# Editing a nanobody against an Escherichia LprI protein

The target was a lysozyme inhibitor LprI family protein from Escherichia.

Target sequence: MQLRAQEQAKYEAEKQIERQAQLQPQKADNLDQSRMAFANADSDLSTVWSKLTPAKKKDLLPSQRQWIKTKDAMCGKVSMQGTDAEVKKMVDCQTQMTLSRIAFLRNQ

Starting nanobody, numbered sequentially rather than by an antibody scheme: QVQLQESGGGLVQPGGSLRLSCAASGTISDVNVMGWYRQAPGKERELVASILSANLTLYAESVEGRFTISRDNVKNTLYLQMNSLKPEDTAMYYCRDEFYESWGQGTQVTVSS

This is the structural model for those sequences.
Amino acid sequence: MQLRAQEQAKYEAEKQIERQAQLQPQKADNLDQSRMAFANADSDLSTVWSKLTPAKKKDLLPSQRQWIKTKDAMCGKVSMQGTDAEVKKMVDCQTQMTLSRIAFLRNQ
Amino acid sequence: QVQLQESGGGLVQPGGSLRLSCAASGTISDVNVMGWYRQAPGKERELVASILSANLTLYAESVEGRFTISRDNVKNTLYLQMNSLKPEDTAMYYCRDEFYESWGQGTQVTVSS
Repeated sequence: MQLRAQEQAKYEAEKQIERQAQLQPQKADNLDQSRMAFANADSDLSTVWSKLTPAKKKDLLPSQRQWIKTKDAMCGKVSMQGTDAEVKKMVDCQTQMTLSRIAFLRNQ
Repeated sequence: QVQLQESGGGLVQPGGSLRLSCAASGTISDVNVMGWYRQAPGKERELVASILSANLTLYAESVEGRFTISRDNVKNTLYLQMNSLKPEDTAMYYCRDEFYESWGQGTQVTVSS
């Protein structure tokens, strides 16, 4: 039985999230590890986007622009200032949104 | 693609409580960033609460401390517990799944004495 493309992409994203959680211990004050996780997710997103065909990029660009706005409105901008705990919450939000979007794009 | 169906809205007095439910037609997990949005008459749709993982939730300032988002991945259902409701909470409430880019049909919440 063949999994649907969206379900397979979702399964693979679940495995990536589990692996990342195992590699980076969760601490309230560990902002440096959170920033590293975000940098990795952001780099992965750029790579997945760059591998889309020109036709797919054209079709998805409006959705991608809206997704960026939604992510920043939900999480706060990555340039946000605050306590380490506040910034960590923002960075972790940005990371989770980005991992979810990577999974979506890999299904395209 | 997933279908989302909200329920649990209604008319309630100020100070009262409601629990909204959003049933998803497919499996949801931490990859499914989900949330509740609301739209009052004449206003733009705004984020109320989001669940990004089992350990990461976010709330609009106007509802923090009063609303609780939760998710049951066995039942594929997202919840919004709304306590201490105020007239300004009156709106159509929508469920959203960011992974599938899906919206529910909405459920009306009206807070009026």

All structures were computer models, and their binding effects were predicted rather than measured.

## S50E

The binder's S50, in CDR2, lay against target M74. The S50E mutant was predicted to bind far less tightly than the starting nanobody, which remained the working design. It had no reliable docked position. Burying a carboxylate beside a nonpolar methionine was probably costly.

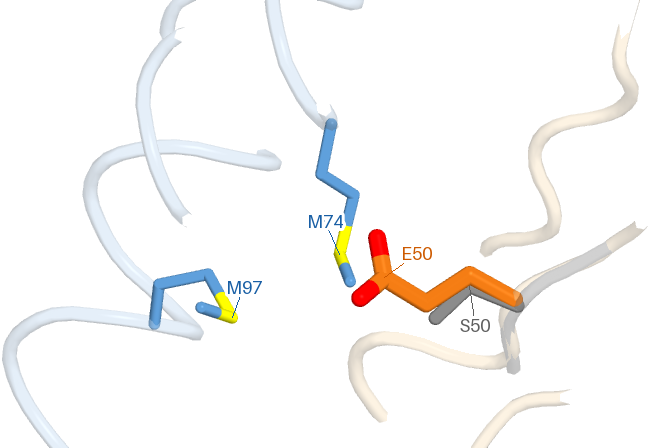
S50E, overlaid on the earlier pose near target M74 and M97, with the old side chain gray, the new one orange and target residues blue. Dashes in these pictures mark polar contacts in a single prediction; the text counts only contacts that most of the models share.

## S29N/V31T/L52I/L58F

In CDR1, S29 had no consistent partner, while V31 formed a backbone hydrogen bond to target S100. In CDR2, L52 touched target C93, Q96 and M97, and L58 touched M74, K89 and C93. As a result of these edits, predicted affinity decreased. The binding mode became uncertain. Reshaping both leucines may have spoiled the fit, but no edit could be singled out.

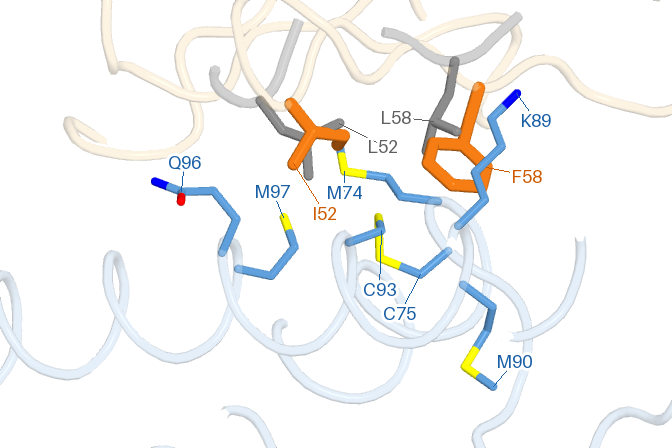
L52I and L58F near target M74, K89, C93, Q96 and M97.

## S50F

This edit replaced the serine beside target M74 with an aromatic ring. The mutant seemed, in the model, to bind less strongly than the working design. No dependable pose emerged. Phenylalanine suits methionine chemically, so its bulk was the likelier problem.

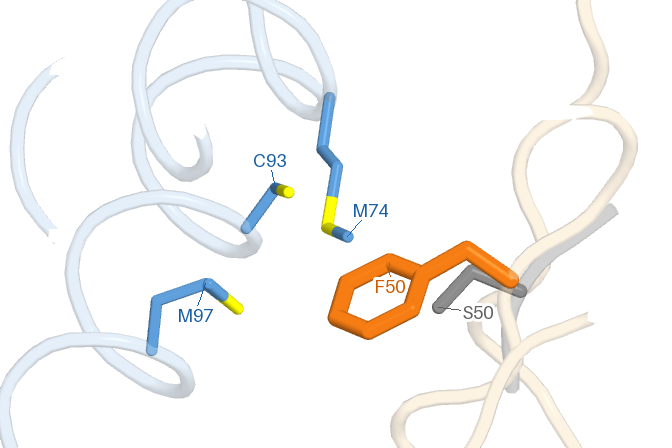
S50F near target M74, C93 and M97.

## S29K/E101D

Binder S29 lacked a regular contact, whereas E101, in CDR3, hydrogen-bonded to target S63, formed a salt bridge with R101 and touched F104. The mutant was predicted to bind less tightly than the working design. Its placement was unresolved. The shorter aspartate may have fallen short of these partners, although the lysine could also have contributed.

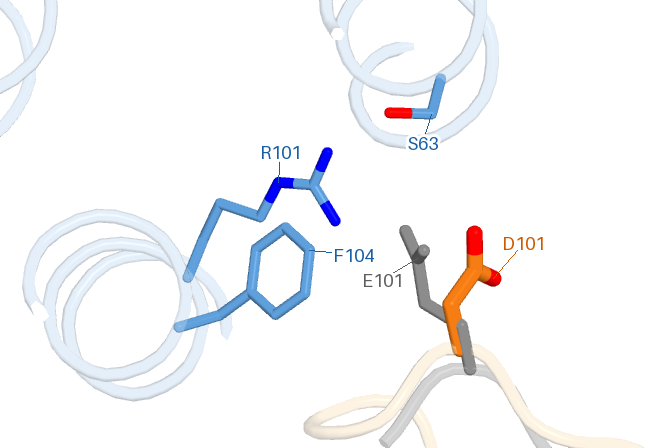
E101D near target S63, R101 and F104.

## L58M/Y100N

Binder L58 rested against target M74, K89 and C93, while Y100, in CDR3, had no lasting contact. With these edits, predicted affinity increased, and the mutant became the working design. The nanobody moved, and M58 met target C75, K89 and C93, while N100 remained unengaged. Flexible methionine may have fitted this patch better, though the edits were not separated here.

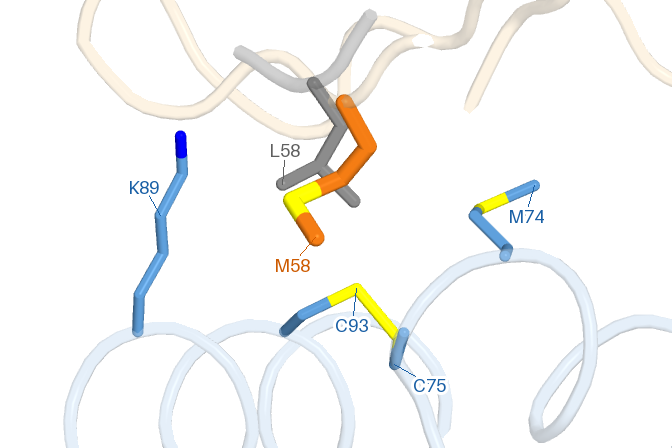
L58M near target M74, C75, K89 and C93.

## S50Y

Binder S50 still adjoined target M74. The modelling suggested that the S50Y mutant bound much less strongly than the working design. It could not be placed with confidence. As with phenylalanine, there was probably too little room for a ring.

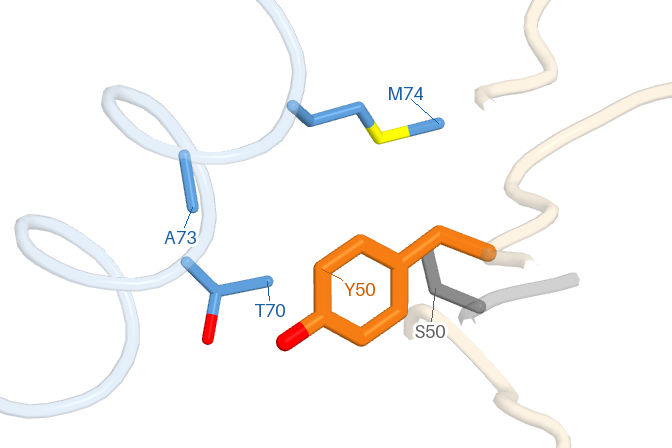
S50Y near target T70, A73 and M74.

## E98F

The binder's E98, in CDR3, lay against target M74. The E98F mutant was predicted to bind far more tightly than the working design, and replaced it. In an adjusted pose, F98 touched both T70 and M74 of the target. The ring probably offered nonpolar surface where a charge had been poorly accommodated.

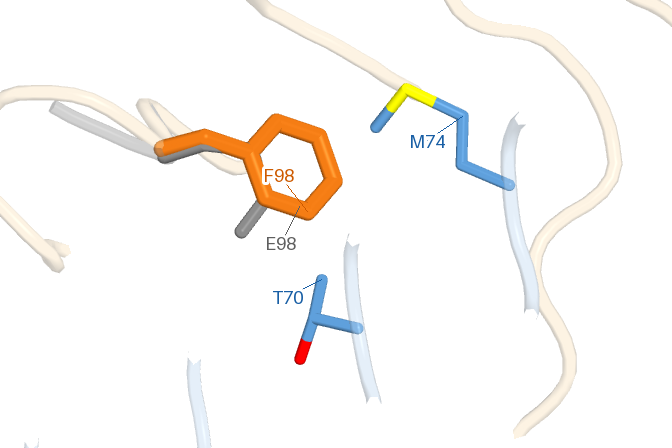
E98F near target T70 and M74, with the old binder overlaid on the new pose.

## N32D

In the working design, N32 of CDR1 hydrogen-bonded to target K10. As a result of N32D, predicted affinity fell steeply. No convincing complex was obtained. Aspartate might have been expected to pair with lysine, so the contacts did not explain the loss.

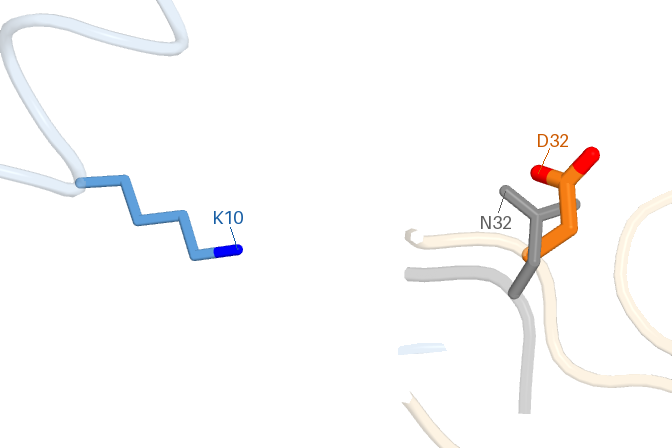
N32D near target K10.

## S29T

By this stage, binder S29 hydrogen-bonded to target E14. The S29T mutant appeared, by prediction, to bind more strongly than the working design, and was carried forward. T29 kept the bond and also nestled against E14. Threonine preserves the hydroxyl, and its extra methyl group probably supplied the added contact.

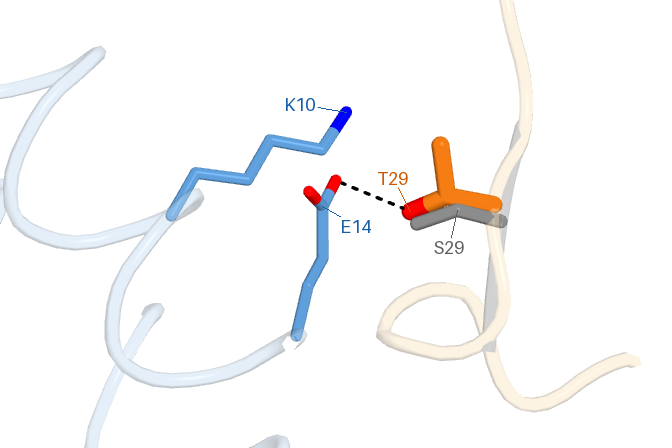
S29T near target K10 and E14.

## V31T

Binder V31 now touched target K10, A13, E14 and I17, besides making its backbone hydrogen bond to S100. The V31T mutant was predicted to bind far less tightly than the working design. T31 held no persistent contact, and T29 lost its packing against E14. In this pose, swapping a methyl for a hydroxyl probably disrupted a largely nonpolar contact.

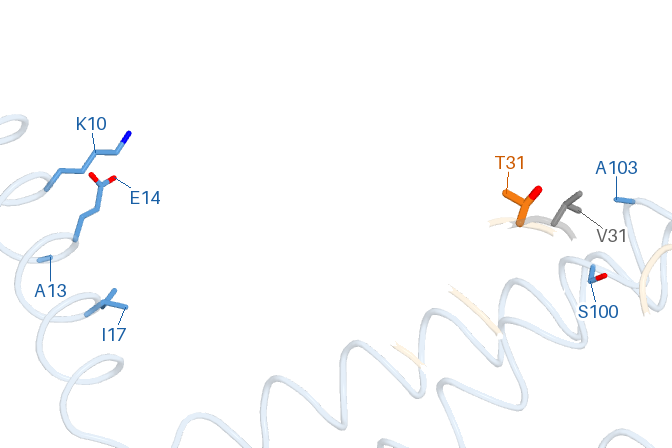
V31T near target K10, A13, E14, I17 and S100.

## E101Y

Binder E101 retained its hydrogen bond to target S63 and salt bridge with R101. With E101Y, predicted affinity dropped sharply. The model gave no trustworthy pose. Together with the aspartate mutant, this suggested that the site needed both negative charge and glutamate's reach.

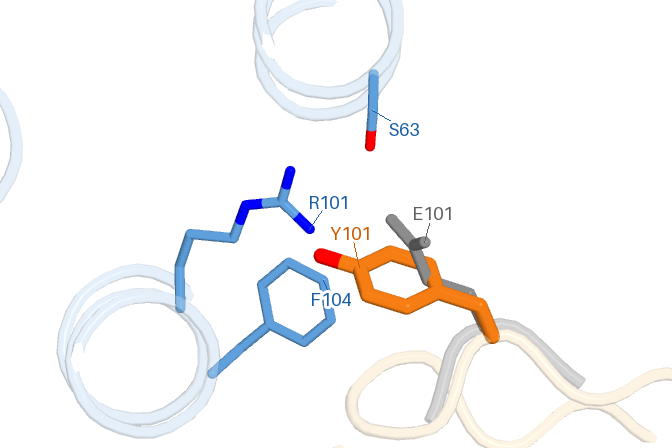
E101Y, overlaid on the earlier pose near target S63, R101 and F104.

## V31T/S50I/N55D/F99N

Binder V31 touched target K10, A13, E14 and I17 and bonded to S100. S50 adjoined target M74, N55 in CDR2 had no regular partner, and F99 in CDR3 lay against target A103 and F104. It seemed from the modelling that this mutant bound more strongly than the working design, and all four edits were kept.

The nanobody settled differently. N99 lay against target S100, hydrogen-bonded to it through side chain and backbone, and formed a backbone-to-backbone bond with F104. I50 touched target M97, while T31 and D55 had no stable contacts. Binder V33 moved from target M74 and M97 to Q96 and S100, T29 lost its packing against E14, and binder R96 approached the like-charged target R101.

The new hydrogen bonds and a compact hydrophobe at position 50 may have outweighed these costs, though neither edit was tested alone. V31T, unfavorable by itself, was perhaps tolerated because the new pose relied less on that residue.

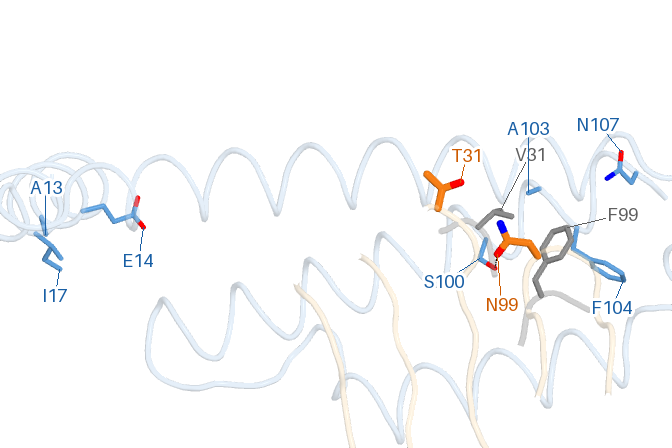
F99N and V31T near target A13, E14, I17, S100, A103 and F104.

## L56S/T57I

In CDR2, L56 covered target K89, D92 and C93, while T57 only grazed K89. The mutant was predicted to bind far less tightly than the working design. Its docking was uncertain. Loss of the leucine's nonpolar surface was a plausible cause, though T57I may have shared the blame.

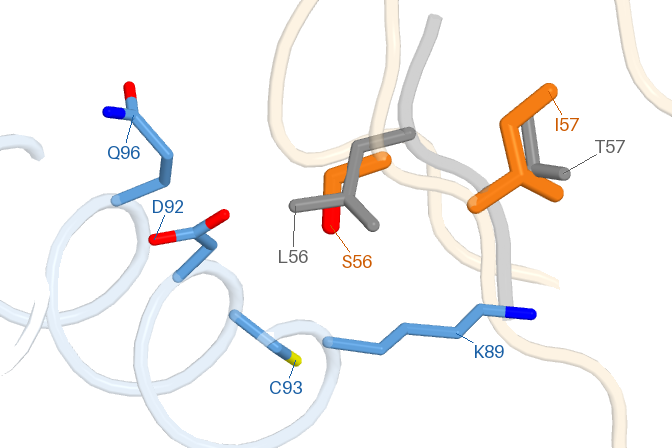
L56S and T57I, overlaid on the earlier pose near target K89, D92, C93 and Q96.

## M58R

Binder M58 rested against target K89 and C93. As a result of M58R, predicted affinity decreased greatly. R58 touched target M74 and C75 and hydrogen-bonded to their backbone, and binder I50 gained contact with M74. However, the arginine sat near target K89, and repulsion between their positive charges may have outweighed the new bonds.

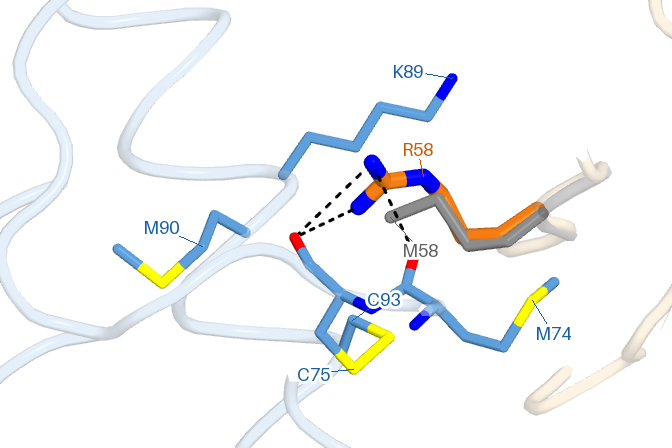
M58R near target M74, C75, K89 and C93.

## L56Y

This edit put a ring in place of the leucine covering target K89, D92 and C93. The mutant appeared, in the model, to bind much less strongly than the working design. No reliable pose was found. Tyrosine was probably too large and rigid for the leucine's place.

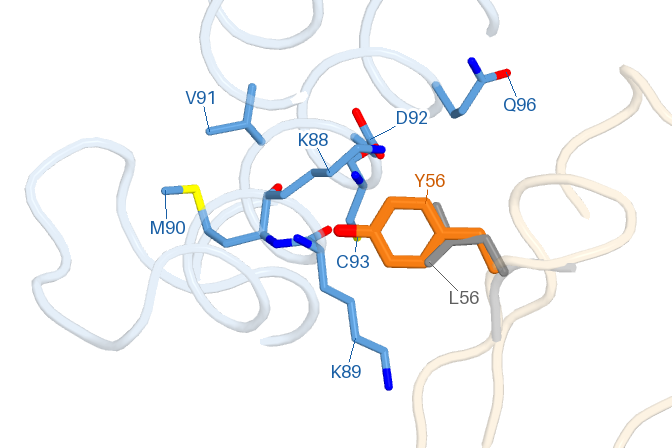
L56Y, overlaid on the earlier pose near target K89, D92, C93 and Q96.

## F98G

Binder F98 now lay against target T70 and M97. The F98G mutant was predicted to bind far less tightly than the working design. Its position on the target was ill defined. Glycine removed the ring and may have loosened CDR3, consistent with the earlier gain from phenylalanine.

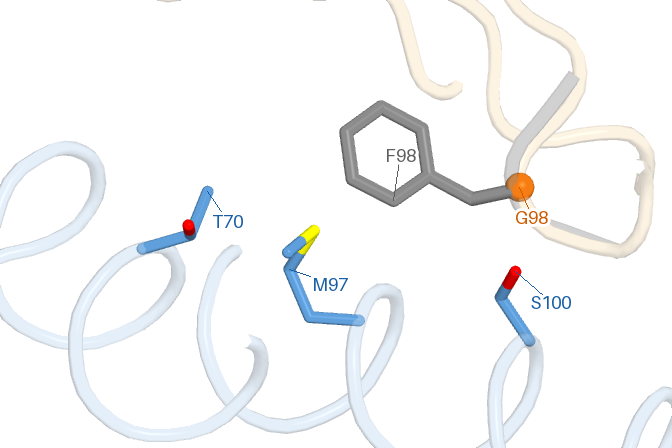
F98G, overlaid on the earlier pose near target T70, M97 and S100.

## L56W/M58Y/N99Q/N100L

Binder L56 and M58 shared target K89 and C93, with L56 also touching D92. N99 bonded to target S100 and F104, and N100 just brushed F104. With these edits, predicted affinity fell sharply. The complex could not be modelled reliably. The rings may have crowded CDR2, and the longer glutamine may have misplaced its amide, but the effects were inseparable.

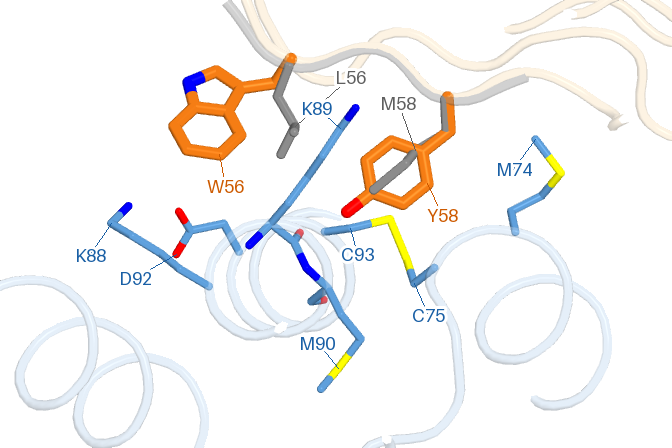
L56W and M58Y, overlaid on the earlier pose near target M74, K89, D92 and C93.

## L56G

This edit removed the side chain resting on target K89, D92 and C93. The modelling indicated that the mutant bound far less strongly than the working design. G56 made no sustained contact. Binder I50 and M58 reached target M74, and binder S53 hydrogen-bonded to Q96, apparently without compensating. With every smaller or aromatic replacement faring poorly, leucine's size seemed to matter.

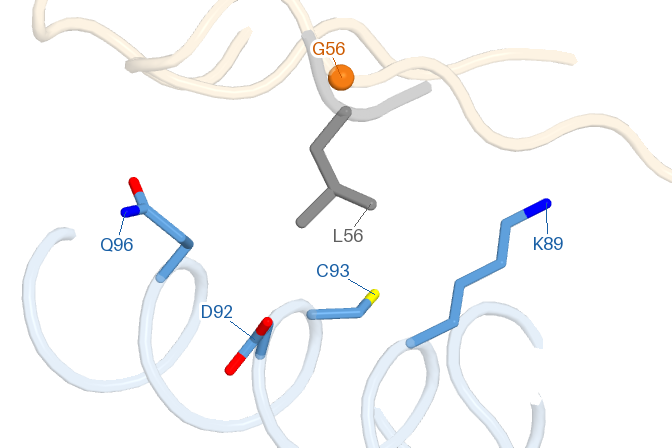
L56G near target K89, D92, C93 and Q96.

## M58L

This edit restored the original leucine where M58 touched target K89 and C93. The mutant was predicted to bind far less tightly than the working design. L58 touched target M74 instead, I50 switched from M97 to M74, and binder R96 drew away from target R101. This isolated edit supported methionine, whose unbranched chain probably reached K89 and C93 better in this pose.

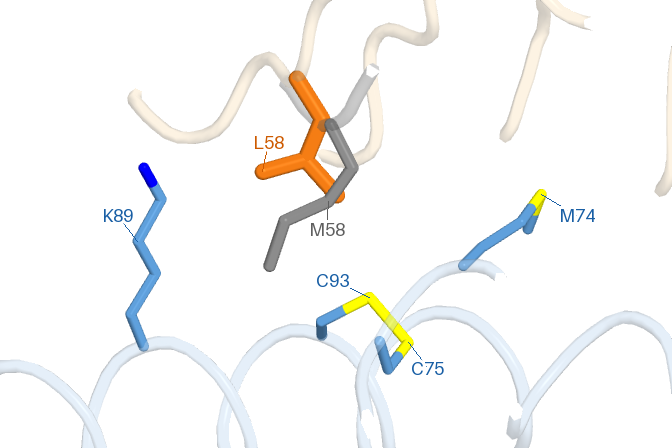
M58L near target M74, C75, K89 and C93.

## What the target wants from a binder

The best design carried S29T/V31T/S50I/N55D/L58M/E98F/F99N/Y100N. Its interface was modelled with confidence, and its predicted binding was far stronger than that of the starting nanobody.

Final sequence: QVQLQESGGGLVQPGGSLRLSCAASGTITDTNVMGWYRQAPGKERELVAIILSADLTMYAESVEGRFTISRDNVKNTLYLQMNSLKPEDTAMYYCRDFNNESWGQGTQVTVSS

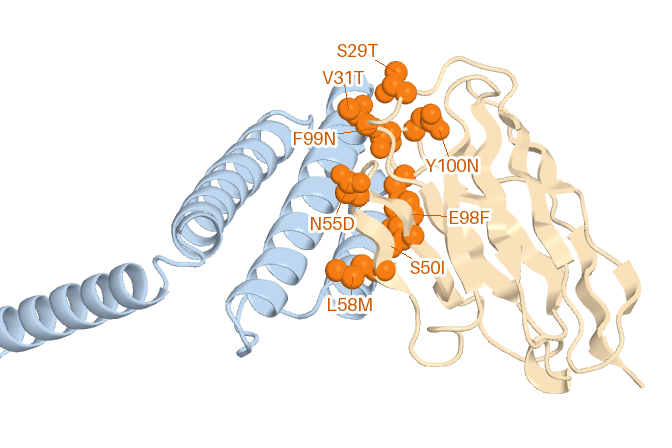
The final complex, with the target pale blue, the binder pale orange and side chains differing from the start as orange spheres.

The predictions favored closely fitted nonpolar side chains against the target's helices. Binder L56 and M58 covered target K89 and C93, and F98 covered T70 and M97. A compact I50 also met M97, although it was never tested alone. Binder L52 touched target C93, Q96 and M97, V33 touched Q96 and S100, and framework L47 touched M74.

Polar groups were favored where they had well-placed partners: glutamate at binder position 101 opposite target R101 and, less certainly, asparagine at 99 beside target S100 and F104. The gain from T29 belonged to an earlier pose, and T31, D55 and N100 had no demonstrated benefit of their own.

The predictions argued against glutamate at binder positions 50 and 98, aspartate at 32, aromatic rings at 50, 56 and 101, arginine or leucine at 58, and stripping away the side chains of L56 or F98.